The target was a ketosteroid isomerase-like protein from Mycolicibacterium.

Target sequence: MTNIEAARAGYKAFAAGDAEGMQRVWADNIHWWSSEEVQPGGEFTGVGAVMQMLAEIPKHWTSMTVEPTEFIEAGDYVIVRGTQTLTNDKGSAEGKFAHIMKFQDGKCIDAEMHADTAKALKLRG

Starting minibinder sequence: MTEERRKLLRSIIRSAAPDYLEGGNLDFFRNVLQNYLKRYPDDELIKELAREADEVYERRKAAAQ

Structure prediction before any mutation:
């Protein structure tokens, strides 16, 4: 399985609600950063901390969809471009994202998850 | 998935459930529960949670009519 194939599997698992599938892509000691404006976000180390952060999503958003459109492999990195749609009680906002993931031994060890923070802030009010 | 990671996942599902049942993306949460049960069909706690999620789903559907 290539790093791109592993990354694709992670996004498929997220969309399907396959939490076990998402965890299979990550190293046990993964370092994660994601935009705090797309709540909850922040900086985390370890699969457990990341999963706990992702479980907080429904406190902030009634829906979050992540639709990758392009996967670019650069050495040990996979860069993913696509669109992220956020929905809350005020409406919906669609923005572009860029995710930078570093792989080691077939597992993602570092994930830097950038989003359109201005659109997220506007939707939050 | 190791037994430790399974226990962590189960705990996380339990902690997230109130948010989904109260107004979150219930269809997504029902998928999370079914994907878990496909792998761990004998987990009575998650089976009960899935029944509760189905009841909330039917209640919301009836209220929308």
């Amino acid at each position: 399985m290539t790093n791109i194939e592993a990354a694709r599997a992670g996004y498929k698992a997220f969309a399907a609600g396959d939490a076990e599938g998402m965890q299979r892509v990550w190293a046990d000691n993964i370092h994660w950063w994601s935009s705090e404006e797309v709540q909850p976000g922040g900086e985390f180390t370890g699969v457990g901390a990341v999963m706990q952060m992702l479980a907080e999503i429904p406190k902030h958003w009634t829906s979050m969809t992540v639709e990758p459109t392009e996967f670019i492999e650069a050495g040990d990195y996979v860069i993913v471009r696509g669109t992220q749609t956020l929905t809350n009680d005020k409406g919906s906002a669609e923005g572009k994202f860029a995710h930078i993931m570093k792989f080691q031994d077939g597992k993602c060890i570092d994930a830097e998850m950038h989003a359109d923070t201005a659109k997220a802030l506007k939707l939050r009010g | 998935m190791t037994e430790e990671r399974r226990k962590l996942l189960r705990s996380i599902i339990r902690s997230a459930a109130p948010d989904y049942l109260e107004g979150g993306n219930l269809d997504f949460f029902r998928n999370v529960l079914q994907n878990y049960l496909k792998r761990y069909p004998d987990d009575e706690l998650i089976k009960e949670l899935a029944r509760e999620a189905d009841e909330v789903y039917e209640r919301r559907k009836a209220a929308a009519q």

All structures and binding outcomes described here were predicted by computer rather than measured.

## Mutant 1: R5T/G23N

In the starting design, the first template, binder R5 on helix 1 formed a salt bridge with target D28 and lay against target V47. The binder's loop residue G23 grazed target T62. The mutant was expected to be a weaker binder and could not be placed reliably on the target. Threonine cannot replace that salt bridge, though losing a flexible glycine may also have mattered.

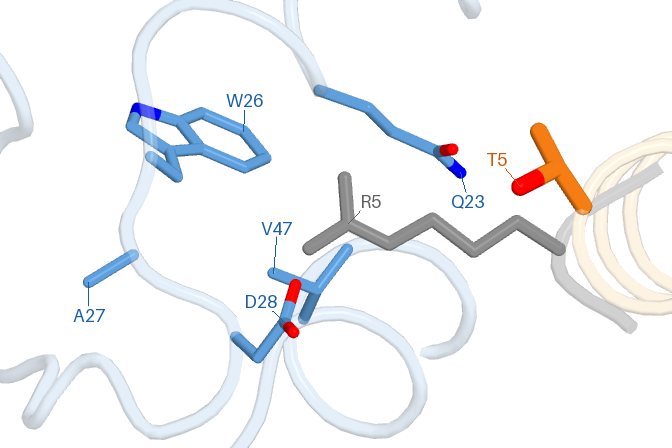
R5T near target Q23, D28 and V47, with the old side chain gray, the new one orange and target residues blue. The close-ups each come from a single predicted structure, whose polar contacts are dashed; the description keeps to bonds found in a majority of the models.

## Mutant 2: R5I/N31F

Isoleucine replaced R5, the partner of target D28, and phenylalanine replaced N31, which brushed target A16 and G17 from helix 2. A weaker binder was expected, with no dependable pose. Isoleucine might suit target V47, but offers no charge to the nearby aspartate.

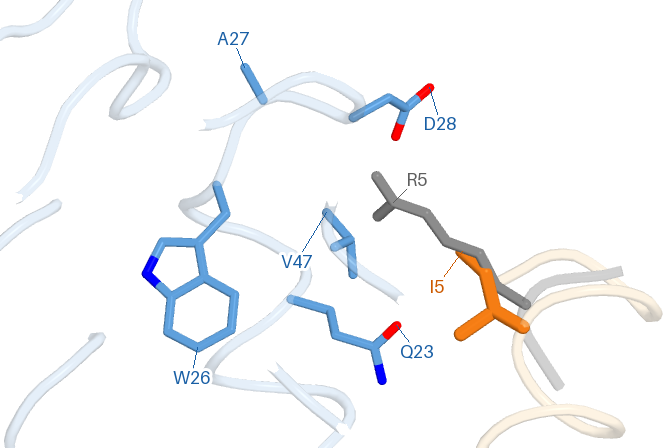
R5I beside target Q23, D28 and V47.

## Mutant 3: L9Q/Y20S

On helix 1, L9 rested on target A19 and Y20 on target P58. This pair was expected to give a weaker binder, and its contacts were uncertain. Polar replacements probably covered these nonpolar spots poorly.

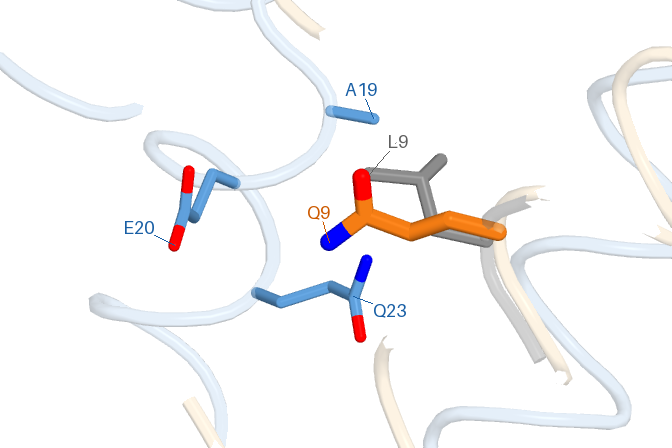
L9Q with target A19, E20 and Q23.

## Mutant 4: L9M/Y20F

The same positions, facing target A19 and P58, received hydrophobic side chains. The mutant was expected to bind more weakly than the template. No trustworthy pose emerged to explain why such conservative substitutions hurt, or which was responsible.

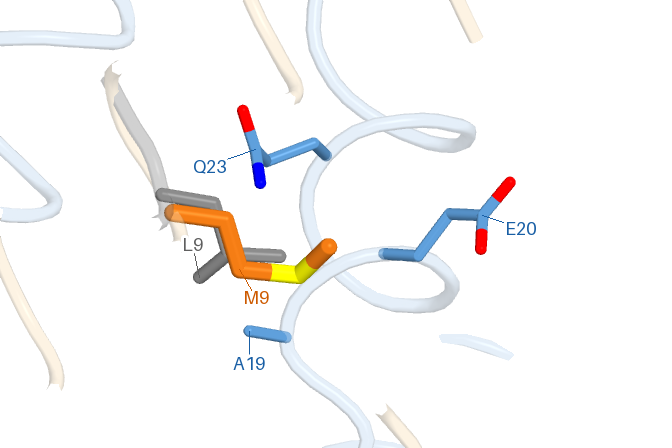
L9M near target A19, E20 and Q23.

## Mutant 5: L8V/Y20M

Binder L8 only skimmed target G48 and Q52, while Y20 leaned on target P58. The expectation was a weaker binder, whose placement stayed unresolved. Aromatic rings often stack well on proline, so losing the ring was one plausible cost.

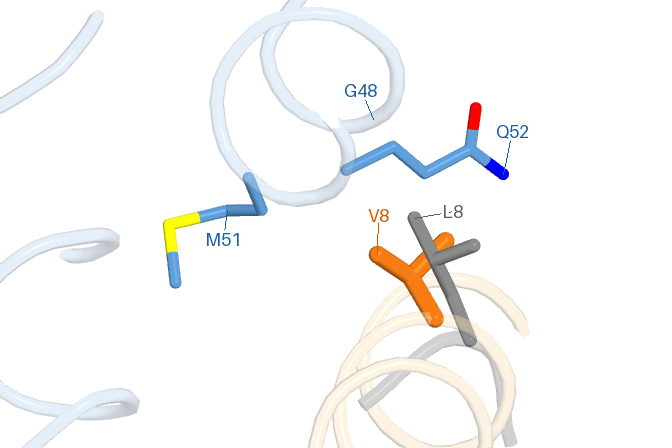
L8V opposite target G48, M51 and Q52.

## Mutant 6: F28A/R39Q

On helix 2, F28 covered target G17, and R39 formed a salt bridge with target E20 while lying near the like-charged target R24. This mutant was expected to be a weaker binder and lacked a reliable pose. Losing the ring and the salt bridge may have outweighed any relief from repulsion.

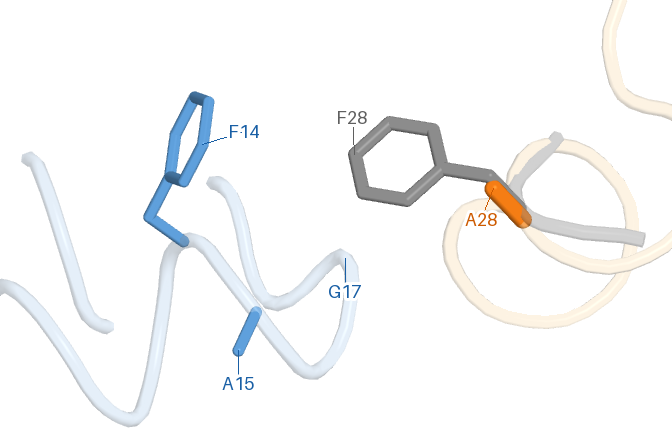
F28A laid onto the template's pose, with target F14, A15 and G17.

## Mutant 7: R5D/N31I

R5D reversed the charge facing target D28, and N31I altered a light contact with target A16 and G17. Weaker binding was expected. The new contacts could not be assigned, but two facing aspartates would probably repel.

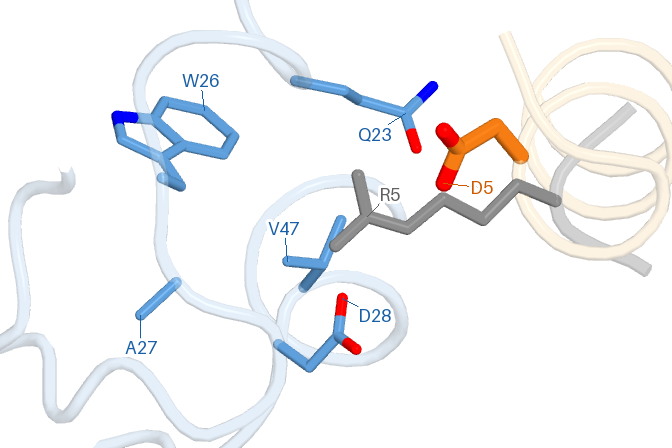
R5D laid onto the template's pose, near target Q23, D28 and V47.

## Mutant 8: R5Q/L8I

Glutamine replaced the arginine paired with target D28, and isoleucine replaced the leucine skimming target G48 and Q52. The result was expected to be a weaker binder, of uncertain orientation. Glutamine can hydrogen-bond but is neutral. Four different replacements now suggested a need for R5's charge or reach, although none was tested alone.

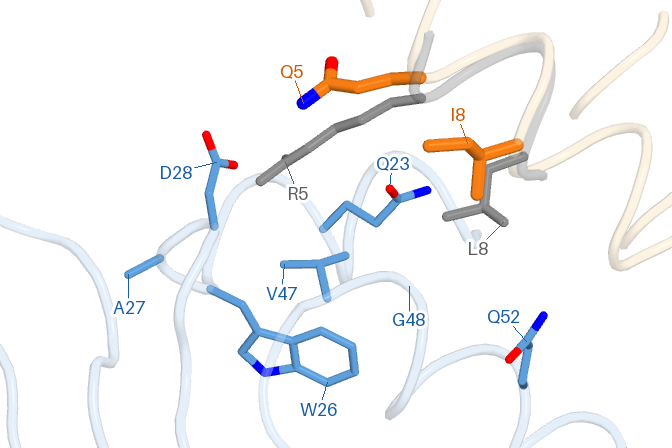
R5Q/L8I with target D28, V47, G48 and Q52.

## Mutant 9: L9R/Y40K

Binder L9 sat against target A19, and the loop residue Y40 hydrogen-bonded to target E20. The mutant was expected to be a weaker binder, and no convincing complex formed in the prediction. Any attraction to target E20 perhaps failed to repay putting a charge on a nonpolar contact.

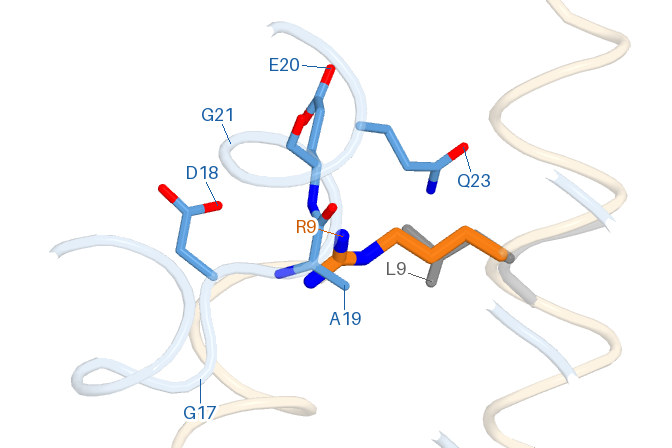
L9R laid onto the template's pose, by target D18, A19 and E20.

## Mutant 10: L8F/R39M

L8, lightly touching target G48 and Q52, became aromatic, and R39, salt-bridged to target E20, became methionine. A weaker binder was expected, so the starting design remained the template. With no settled pose, crowding at binder position 8 and the lost charge pair were both possible causes.

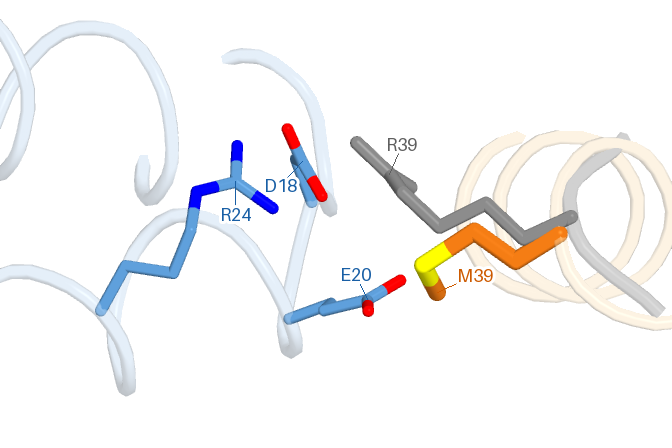
R39M laid onto the template's pose, with target D18, E20 and R24.

## Mutant 11: A16S/N25M

Binder A16 on helix 1 just reached target A55, and the loop residue N25 made glancing contact with target T62 and S63. This mutant was expected to be a much stronger binder and became the template.

S16 still only grazed target A55, whereas M25 nestled against target I57, P58, S63 and M64 and made a backbone-to-backbone hydrogen bond with target T62. Elsewhere, binder F28 reached target F14 and the M1 backbone hydrogen-bonded to target E20, against which binder R39 no longer packed. Methionine probably anchored the loop on a largely nonpolar patch, although the two substitutions were not tested apart.

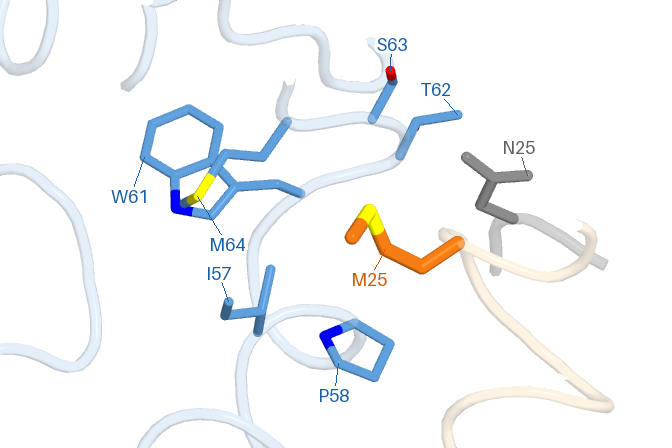
N25M among target I57, P58, T62, S63 and M64.

## Mutant 12: L9R/I12S

In the new template, L9 touched target A19 and I12, a helical turn along, touched target M51. The mutant was expected to be a far weaker binder and had no credible pose. Making both residues polar likely broke up the hydrophobic face of helix 1.

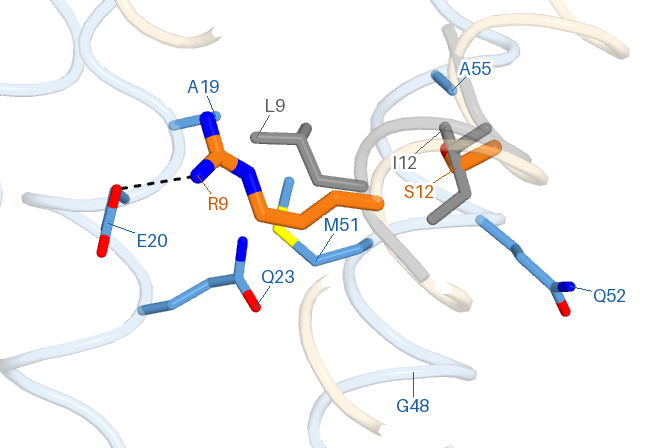
L9R/I12S facing target A19, E20, M51 and Q52.

## Mutant 13: M1L/D19A

Binder M1 lay against target E20 and hydrogen-bonded to it through the backbone, while D19 on helix 1 contacted target K59. Together the substitutions were expected to make a weaker binder. L1 kept both interactions and added target Q23, and binder R39 regained its packing with target E20, but binder A19 scarcely reached target P58 and K59. Removing an acid beside a lysine seemed the likelier cost.

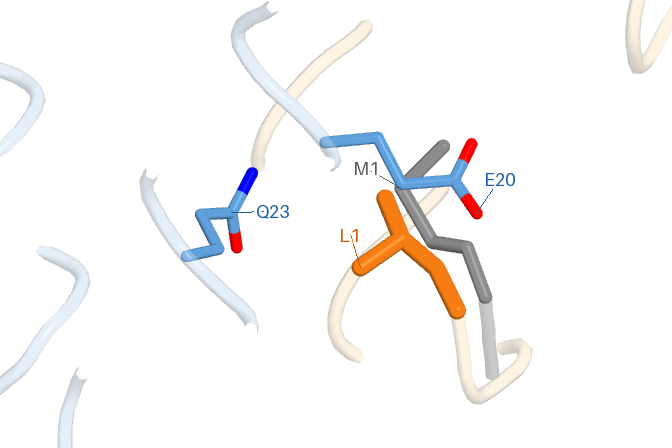
M1L next to target E20 and Q23.

## Mutant 14: I12L/R39V

I12 pressed on target M51, and R39 held its salt bridge with target E20. This mutant was expected to bind more weakly, leaving the template unchanged. L12 spread over target M51, Q52 and A55, but V39 hardly met target E20, and binder F28 lost contact with target F14. The wider packing apparently did not offset these losses.

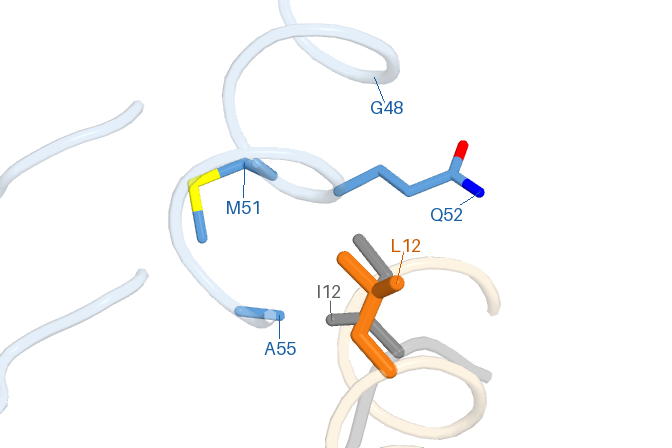
I12L against target M51, Q52 and A55.

## Mutant 15: L8I/I12V

In the template, L8 rested on target G48 and I12 on target M51. A stronger binder was expected, and both substitutions were carried forward. I8 stayed on target G48 and V12 contacted target M51 and Q52, while binder M25 lost its packing with target S63. The β-branched pair may have fitted this target helix more closely. L8I had also appeared in mutant 8, which hinted that R5Q caused that loss, though the templates differed.

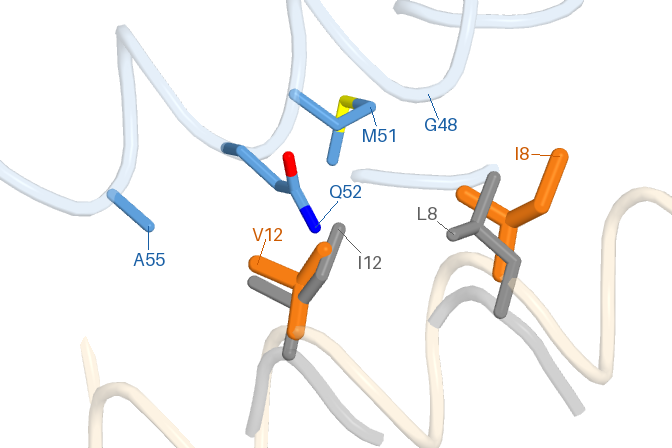
L8I/I12V along target G48, M51, Q52 and A55.

## Mutant 16: M1H/L9F

Histidine replaced M1, which contacted target E20, and phenylalanine replaced L9, which lay on target A19. The mutant was expected to be a much weaker binder and could not be positioned with confidence. Histidine may have contributed, but every mutant lacking L9 had lost ground, suggesting that leucine's shape mattered as well as its hydrophobicity.

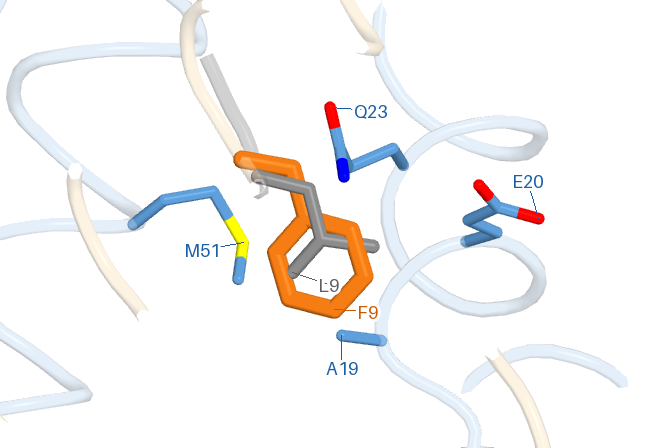
L9F with target A19, E20, Q23 and M51.

## Mutant 17: Y20F/V56A

Y20 lay against target P58, while V56 on helix 3 had no lasting contact with the target. This mutant was expected to be a stronger binder and became the template. F20 contacted target A55 as well as P58, binder G24 gained a backbone-to-backbone hydrogen bond with target P58, and A56 stayed out of the interface.

Removing the hydroxyl may have let the ring and nearby loop settle closer, though an indirect effect of V56A remained possible. Y20F had also been part of mutant 4, where L9M or the earlier template could have made the difference.

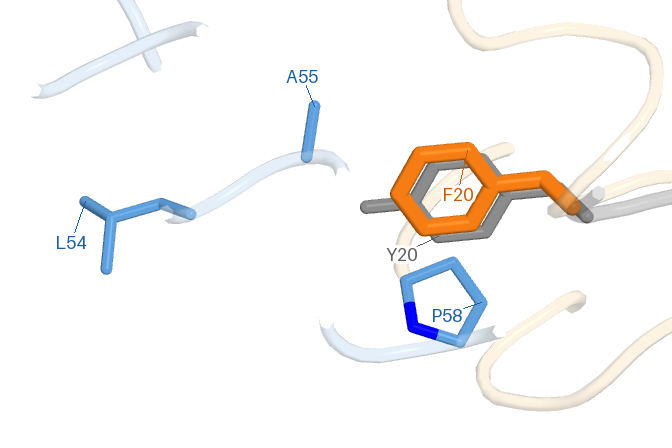
Y20F beside target L54, A55 and P58.

## The final design

Mutant 17 was the best design overall. It carried L8I/I12V/A16S/Y20F/N25M/V56A and was expected to be a far stronger binder than the starting design, with a confidently predicted interface.

Final sequence: MTEERRKILRSVIRSSAPDFLEGGMLDFFRNVLQNYLKRYPDDELIKELAREADEAYERRKAAAQ

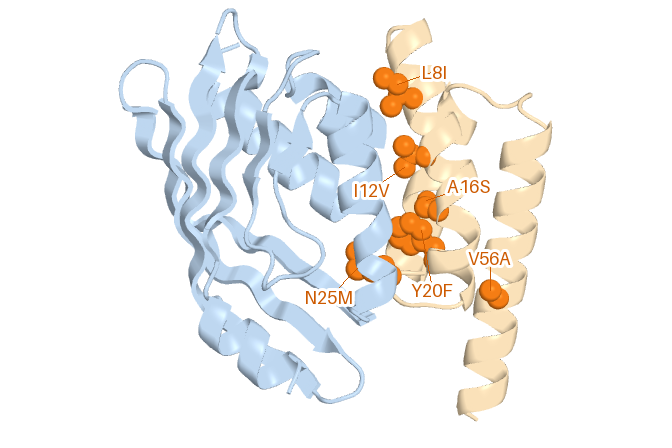
The final complex, with the target pale blue, the binder pale orange and side chains that differ from the start as orange spheres.

## What the target wanted

The predictions favored well-fitted nonpolar side chains on the binder: methionine at 25 against target I57, P58 and M64, phenylalanine at 20 over target A55 and P58, and leucine at 9 on target A19. Isoleucine at 8 and valine at 12 together suited the target helix bearing G48, M51 and Q52. On binder helix 2, F28 covered target F14 and G17, while V32 and N35 hydrogen-bonded to the neighboring target backbone.

They also favored complementary charges, with binder R5 facing target D28, R39 facing target E20 and D19 facing target K59. In the final model, R5 additionally hydrogen-bonded to the backbone of target Q23 and W26. Because substitutions always came in pairs, each single-position preference was an inference. Within that limit, the predictions argued against removing these charges, replacing L9, making position 12 polar, or stripping the aromatic ring from position 20 or 28.